Designing an antibody against a Pseudomonas EF-hand protein

The target, an EF-hand domain-containing protein from Pseudomonas: MSKLSATQLERVLADFKSYDTNGDGKLTVAEFSKAVGKFFTPENLERLLAEVNPDKNDRISWKEFLADYEKDLDA

The starting antibody Fv: VH: QVQLVESGGGSVQPGRSLRLSCEASGFNGTYVKEHWVRQPPGKGLEWVSSIRLIYPQIAYADSVKGRFTISRDNARNSLYLQMNSLRLEDTAFYYCAKRQRGDNDPDPIEEYWGQGTLVTVSS VL: QSVLTQPPSASGTPGQRVTISCSGSSSNIGSNYVYWYQQLPGTAPKLLIYRNNERPSGVPDRFSGSRSGTSASLAISGLRSEDEADYYCAADEDIIDPKLVFGTGTKVTVL

In silico complex, binder last:
Amino acid sequence: MSKLSATQLERVLADFKSYDTNGDGKLTVAEFSKAVGKFFTPENLERLLAEVNPDKNDRISWKEFLADYEKDLDA
Amino acid sequence: QVQLVESGGGSVQPGRSLRLSCEASGFNGTYVKEHWVRQPPGKGLEWVSSIRLIYPQIAYADSVKGRFTISRDNARNSLYLQMNSLRLEDTAFYYCAKRQRGDNDPDPIEEYWGQGTLVTVSS
Amino acid sequence: QSVLTQPPSASGTPGQRVTISCSGSSSNIGSNYVYWYQQLPGTAPKLLIYRNNERPSGVPDRFSGSRSGTSASLAISGLRSEDEADYYCAADEDIIDPKLVFGTGTKVTVL
């Protein structure tokens, strides 16, 4: 798995902040779902959300977001 | 079964434009990256452009930057390459490729390619 | 414009092991994932190896990849006549701005 440089990490954080439209430091499932692509089937979107937010608390932390972002980069 | 079909190739004079399309069928998963890759007849593969879909980012080869534009119709799951100001050196087969991330860990990554569409730029 | 360097050709007899080298730089192979593609005559490329040494479904384990420093290698063990093809390495040049670079290609001939 590739490790992110400090500069790369700053770029990923900027994406997170851009998706966090209310600025509270976490993403709602609605914010995250709006940011991700539109070609998900309902089943695939539900599966992605279960991987990113397994406790289903409608809040996606920076840590959860970064983990999924890194998984996407490894794809 | 997944099939990718490119279209929009043809013969044009330098300075003209073409728009390539890549249509996908039989896919029931999540694409994560999509690419345009070209191959001049009898020569090697050359990367042209890529798009990340979940966390959107676009990149272009220096040789096409400012002239080519990658885009999508997300509702149709179609990938496009708008090629402006075409040059002799743009003559090639153009392939689209789409990479999916596995639905279940540890499902392997899969990548699908079309059979290519020929673009010929000549006087 | 970056390019990865491969030998133009390699050959072997059926059952032998053939290796193909791929030489890059610290900005691509040295830092990022390597991929290998097989292109049978008259066909589109097919992904053989991703993330340096992993195989997609349907790719037999006689194809193996490795990375060391700024170089990578594809090994084809138990060489078969159907392995006669062009082989390309590729690497991420930047993973966030999703830039790729391809190798020059190696024609494998089965003698």

The site is mostly helical. It combines hydrophobic residues (Phe32, Val36, Phe39, Phe40, Leu48, Phe65, Tyr69), an acidic cluster (Glu51, Asp68, Asp72) and the C-terminal Asp74 and Ala75. Antibody residues are labelled heavy-chain or light-chain and numbered sequentially along each chain; unlabelled residues are the target's. All structures and binding effects here come from calculation, not experiment.

1. What does heavy-chain I54L + light-chain I96V do? Result: Predicted binding is about the same, so the starting design remains the running best. Heavy-chain Leu54 keeps isoleucine's contacts with Phe40 and Asp72 and adds Val36 and Leu48, while light-chain Val96 still rests against Gln8 and Arg11. The extra packing brings no clear net gain.

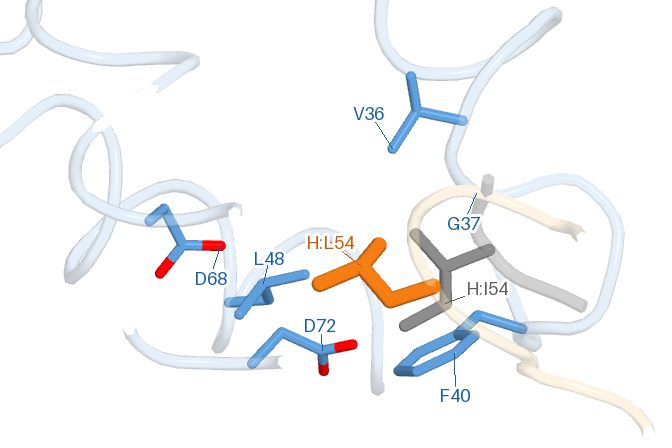
Heavy-chain I54L near Val36, Phe40 and Leu48, with the old side chain gray, the new one orange and target residues blue. Each close-up shows one of several predicted models, with close polar atoms joined by dashes; the text goes by what most predictions agree on, which may be fewer bonds.

2. How does heavy-chain R52Y + heavy-chain Y55G + light-chain Y35R fare? Result: Predicted binding is far weaker, and no reliable complex emerges. In CDR-H2, heavy-chain Arg52 had bonded to Tyr69 and Asp72, and heavy-chain Tyr55 had nestled among Phe32, Phe65 and Tyr69 while hydrogen-bonding to Asp68. Losing both probably outweighs the change at light-chain Tyr35, which only grazed Ala75.

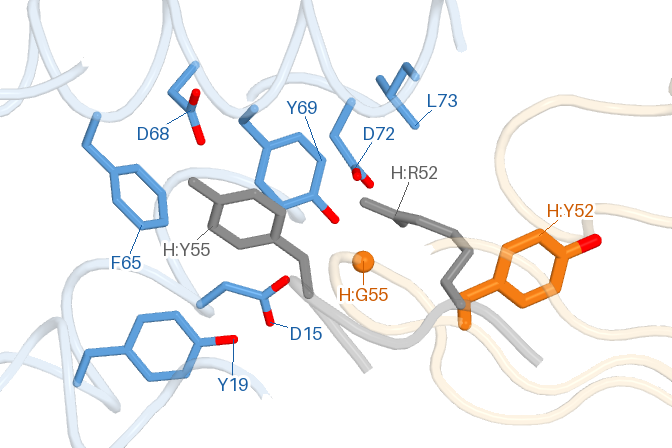
Heavy-chain Y55G + R52Y overlaid on the earlier pose, near Phe65, Asp68, Tyr69 and Asp72.

3. What about heavy-chain G29P + Y55L? Result: The pair is predicted to destabilize the complex severely, leaving its arrangement uncertain. Leucine is hydrophobic but lacks the ring and hydroxyl of heavy-chain Tyr55. Proline may also strain CDR-H1, where heavy-chain Gly29 lay just within reach of Asn44.

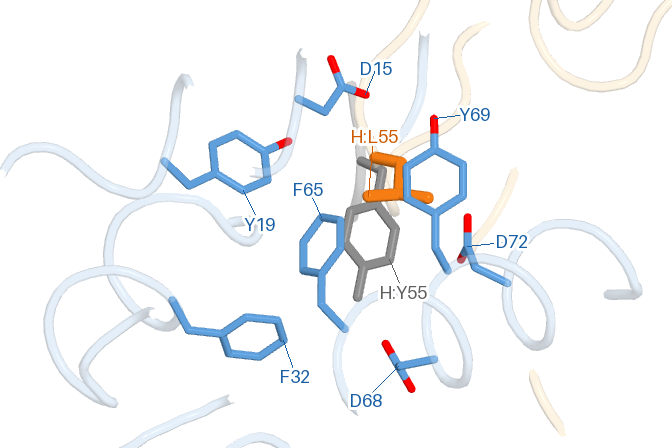
Heavy-chain Y55L overlaid on the earlier pose, near Phe32, Phe65, Asp68 and Tyr69.

4. What follows from heavy-chain Y55W + N104K? Result: These swaps are expected to reduce affinity. Heavy-chain Trp55 keeps the aromatic neighbours and a hydrogen bond to Asp68 and reaches Leu27 and Val36, but loses contact with Asp72. Heavy-chain position 104 makes no lasting contact either way, so the bigger ring may simply fit less well.

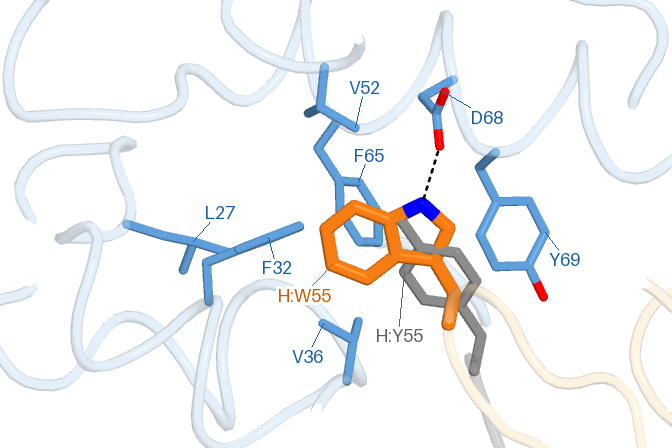
Heavy-chain Y55W among Leu27, Phe32, Val36, Phe65 and Tyr69.

5. What happens with heavy-chain Y31R + I54L? Result: Predicted binding is stronger, and this becomes the running best. Heavy-chain Tyr31 had no stable partner, whereas arginine forms salt bridges with Glu51, Asp68 and Asp72, despite the nearby positive Lys71. Heavy-chain Leu54 again adds Val36 and Leu48, though heavy-chain Arg52 gives up its salt bridge to Asp72. Since the leucine brought no evident gain in round 1, charge pairing is the likelier cause, but neither swap is tested alone.

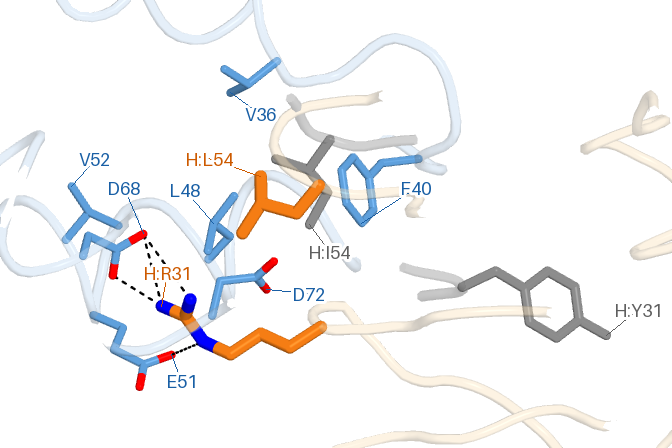
Heavy-chain I54L + Y31R with Val36, Phe40, Leu48, Glu51, Asp68 and Asp72.

6. Where does heavy-chain I51T + Y55P lead? Result: Affinity is expected to fall sharply, and the antibody cannot be placed with confidence. Threonine offers less hydrophobic surface than heavy-chain Ile51, which leaned on Phe39. Proline removes the ring and hydrogen bond of heavy-chain Tyr55 and may distort the loop.

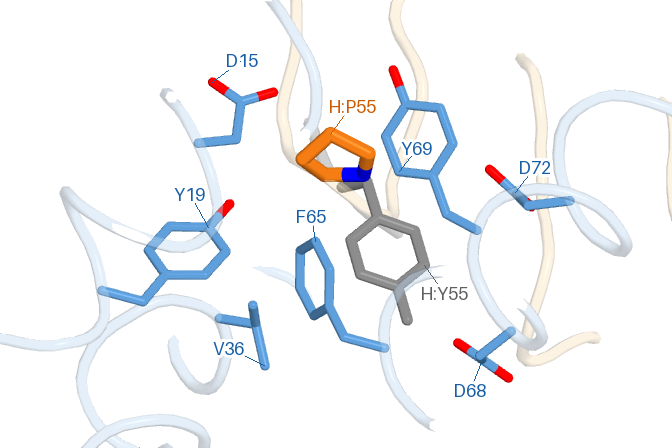
Heavy-chain Y55P near Val36, Phe65, Asp68 and Tyr69.

7. What is the effect of heavy-chain N28S + G29I + I109W? Result: The complex is predicted to be much less stable, with no dependable binding geometry. Heavy-chain Asn28 had hydrogen-bonded to Asn44 and, through backbone, to Arg47; heavy-chain Gly29 had brushed Phe40, and heavy-chain Ile109 had sat against Ala75. A shortened hydrogen-bonding side chain or crowding at the other two positions could be responsible.

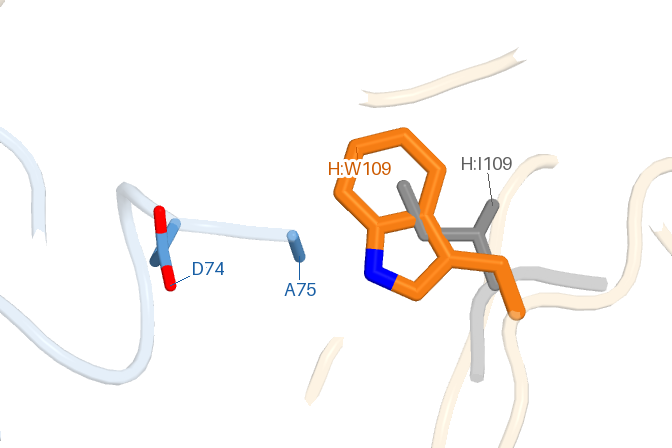
Heavy-chain I109W overlaid on the earlier pose, beside Asp74 and Ala75.

8. How about heavy-chain Y55L + light-chain R51F? Result: Predicted binding is much weaker, and no trustworthy structure is found. Leucine again replaces the tyrosine that bridged the aromatic residues and Asp68. Phenylalanine, meanwhile, cannot supply the hydrogen bond that light-chain Arg51 made to the backbone of Asp74.

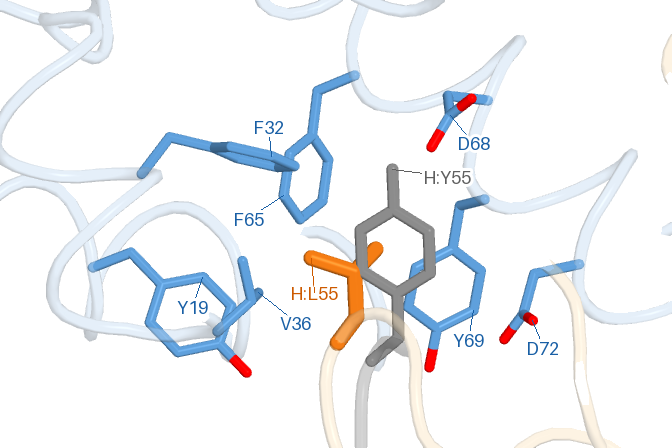
Heavy-chain Y55L near Phe32, Val36, Phe65, Asp68 and Tyr69.

9. What comes of heavy-chain T30I + Q57A + D107G? Result: The trio is expected to enhance affinity and is carried forward as the running best. Heavy-chain Thr30 touched Phe40 and Asn44; isoleucine packs against Phe40, Arg47 and Leu48, plausibly a better match for this oily patch. Heavy-chain Ala57 drops glancing contacts with Arg11 and Asp15, and heavy-chain position 107 has no regular partner before or after. Light-chain Arg51 also gains a salt bridge to Asp74. No single swap can be credited.

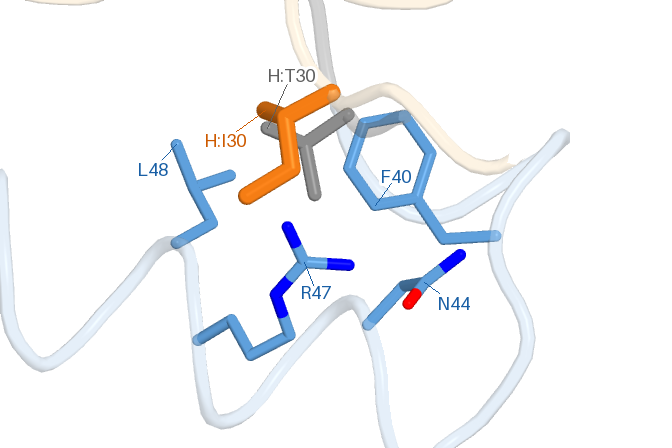
Heavy-chain T30I beside Phe40, Asn44, Arg47 and Leu48.

10. What does heavy-chain Y55A + light-chain R51K bring? Result: It is predicted to destabilize the complex greatly. Heavy-chain Ala55 touches only Tyr69, giving up the rest of the tyrosine's packing and its bond to Asp68. Light-chain Lys51 keeps the Asp74 salt bridge but loses the backbone hydrogen bond and approaches the like-charged Lys3. The vacated pocket is probably the larger cost.

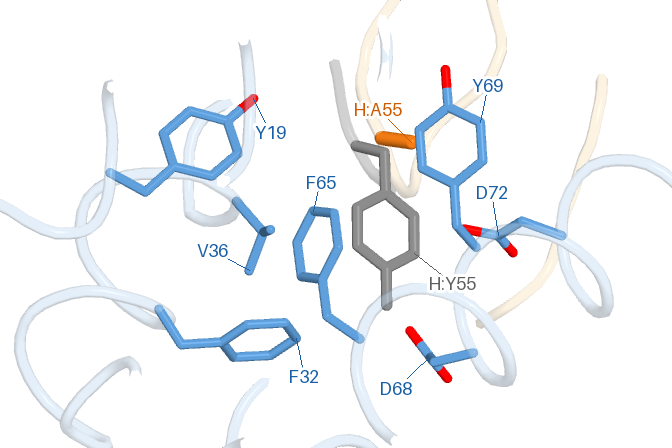
Heavy-chain Y55A with Phe32, Val36, Phe65, Asp68 and Tyr69.

11. How does heavy-chain R31Y + light-chain Y33N compare? Result: Predicted binding is weaker. Back as tyrosine, heavy-chain position 31 loses its salt bridges and merely skims Phe40. Light-chain Asn33 still hydrogen-bonds to Asp74 but lacks the tyrosine's packing against it and Met1. This fits a role for the arginine's charge, though both swaps may contribute.

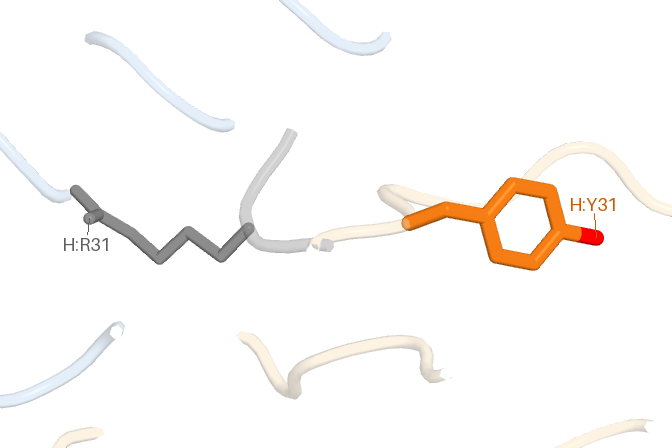
Heavy-chain R31Y, with the old antibody overlaid on the new pose and no target residue near enough to draw.

12. And heavy-chain R31K + D103Y? Result: Expected affinity is essentially unchanged, and the running best stays. Heavy-chain Lys31 keeps the salt bridge to Asp68 but not those to Glu51 and Asp72. Heavy-chain Tyr103 replaces an aspartate that sat near the like-charged Glu51; it packs against that residue and hydrogen-bonds to Asp68 and, through backbone, Lys71. A loss and a gain may be cancelling.

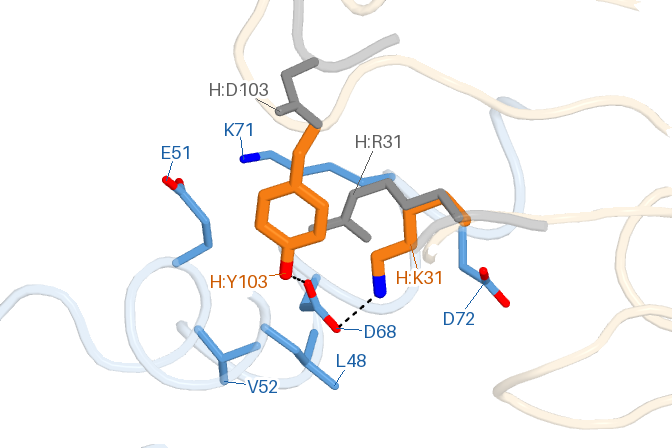
Heavy-chain R31K + D103Y near Glu51, Asp68, Lys71 and Asp72.

13. What happens with heavy-chain R31E + heavy-chain I51P + light-chain Y33K? Result: A large drop in affinity is predicted, with the docking left unresolved. Glutamate would put negative charge where heavy-chain Arg31 met the acidic cluster, probably causing repulsion. The other swaps replace heavy-chain Ile51 at Phe39 and light-chain Tyr33 at Met1 and Asp74, so the blame may be shared.

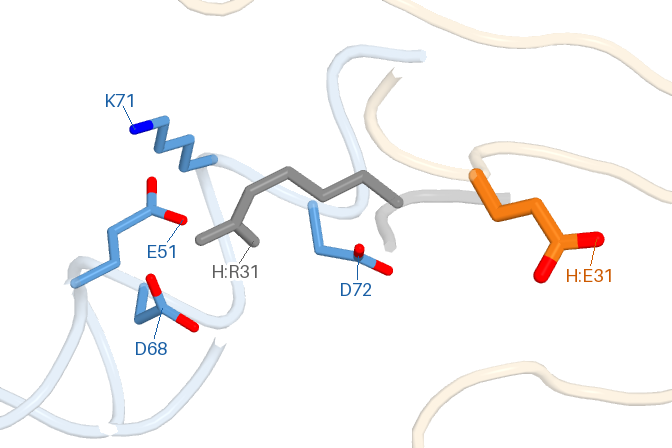
Heavy-chain R31E overlaid on the earlier pose, near Glu51, Asp68, Lys71 and Asp72.

14. How does heavy-chain R31V + K33Y + R52S turn out? Result: Predicted binding is far weaker, without a credible model of the complex. Heavy-chain Arg31 had supplied salt bridges, heavy-chain Arg52 had engaged Tyr69 and Leu73, and heavy-chain Lys33 had lightly touched Asp72, Leu73 and Ala75. Stripping these positive charges from beside an acidic surface is a plausible cause.

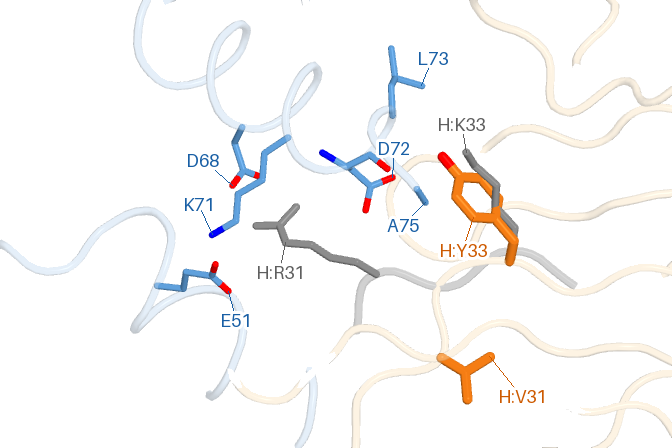
Heavy-chain R31V + K33Y overlaid on the earlier pose, near Glu51, Asp68, Asp72 and Ala75.

15. What about heavy-chain Y55N + light-chain D94T? Result: The pair is predicted to destabilize the complex. Heavy-chain Asn55 keeps Tyr69 and forms hydrogen bonds to Asp72, but leaves Phe32, Val36, Phe65 and Asp68. Light-chain Thr94 loses the aspartate's salt bridge to Arg11. The new polar bonds apparently do not make up for these losses.

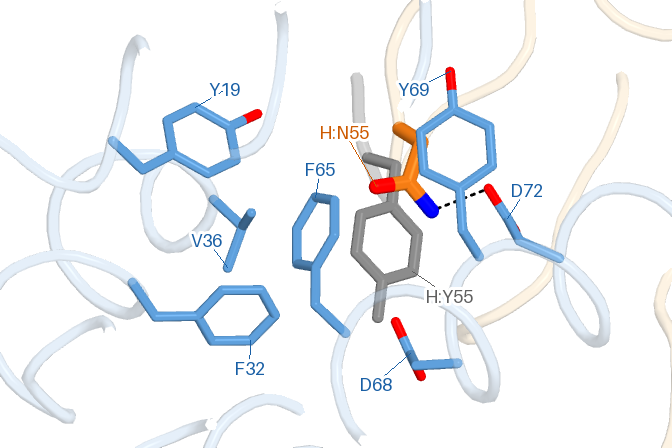
Heavy-chain Y55N near Phe32, Phe65, Tyr69 and Asp72.

16. What does heavy-chain I51F + L54W do? Result: It is expected to reduce affinity substantially. Heavy-chain Phe51 meets Phe39 as isoleucine did, and heavy-chain Trp54 retains leucine's partners except Val36. Nearby, heavy-chain Leu53 loses Phe39 and heavy-chain Tyr55 loses Asp72. The bulk may disturb CDR-H2, but these modest contact changes do not fully explain so large a drop.

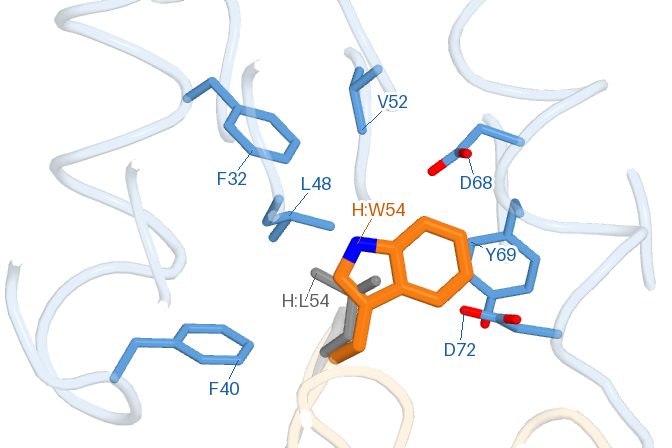
Heavy-chain L54W near Phe40, Leu48 and Asp72.

The overall best is the design from round 9, carrying heavy-chain T30I + Y31R + I54L + Q57A + D107G. Its predicted binding is far stronger than the starting design's, although the modelled interface is only moderately certain.

Its sequence: VH: QVQLVESGGGSVQPGRSLRLSCEASGFNGIRVKEHWVRQPPGKGLEWVSSIRLLYPAIAYADSVKGRFTISRDNARNSLYLQMNSLRLEDTAFYYCAKRQRGDNDPGPIEEYWGQGTLVTVSS VL: QSVLTQPPSASGTPGQRVTISCSGSSSNIGSNYVYWYQQLPGTAPKLLIYRNNERPSGVPDRFSGSRSGTSASLAISGLRSEDEADYYCAADEDIIDPKLVFGTGTKVTVL

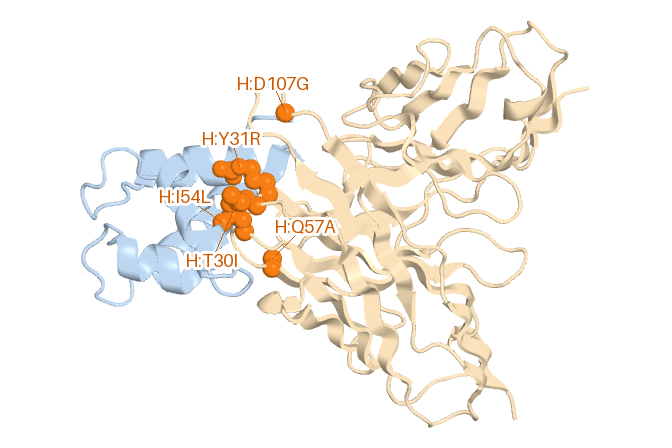
The whole final complex, with the target pale blue, the antibody pale orange and side chains that differ from the start shown as orange spheres.

What does this target want from a binder? The predictions favor tyrosine at heavy-chain position 55, packed among Phe32, Val36, Phe65 and Tyr69 and hydrogen-bonded to Asp68. Every variant replacing it fares worse, though each carries other swaps too. They also favor a positive side chain at heavy-chain position 31, facing Glu51, Asp68 and Asp72: arginine, or lysine when paired with heavy-chain Tyr103. Medium-sized aliphatic residues suit heavy-chain positions 30 and 54, against Phe40 and Leu48, and heavy-chain position 51, against Phe39.

Around this core, the favored design keeps heavy-chain Asn28 at Asn44, heavy-chain Arg52 at Tyr69, light-chain Tyr33 and light-chain Arg51 at Asp74, and light-chain Asp94 and light-chain Asp97 at Arg11. The predictions argue against combinations that remove or reverse positive charge near the acidic cluster, or that bring prolines or oversized rings into the contacting heavy-chain loops.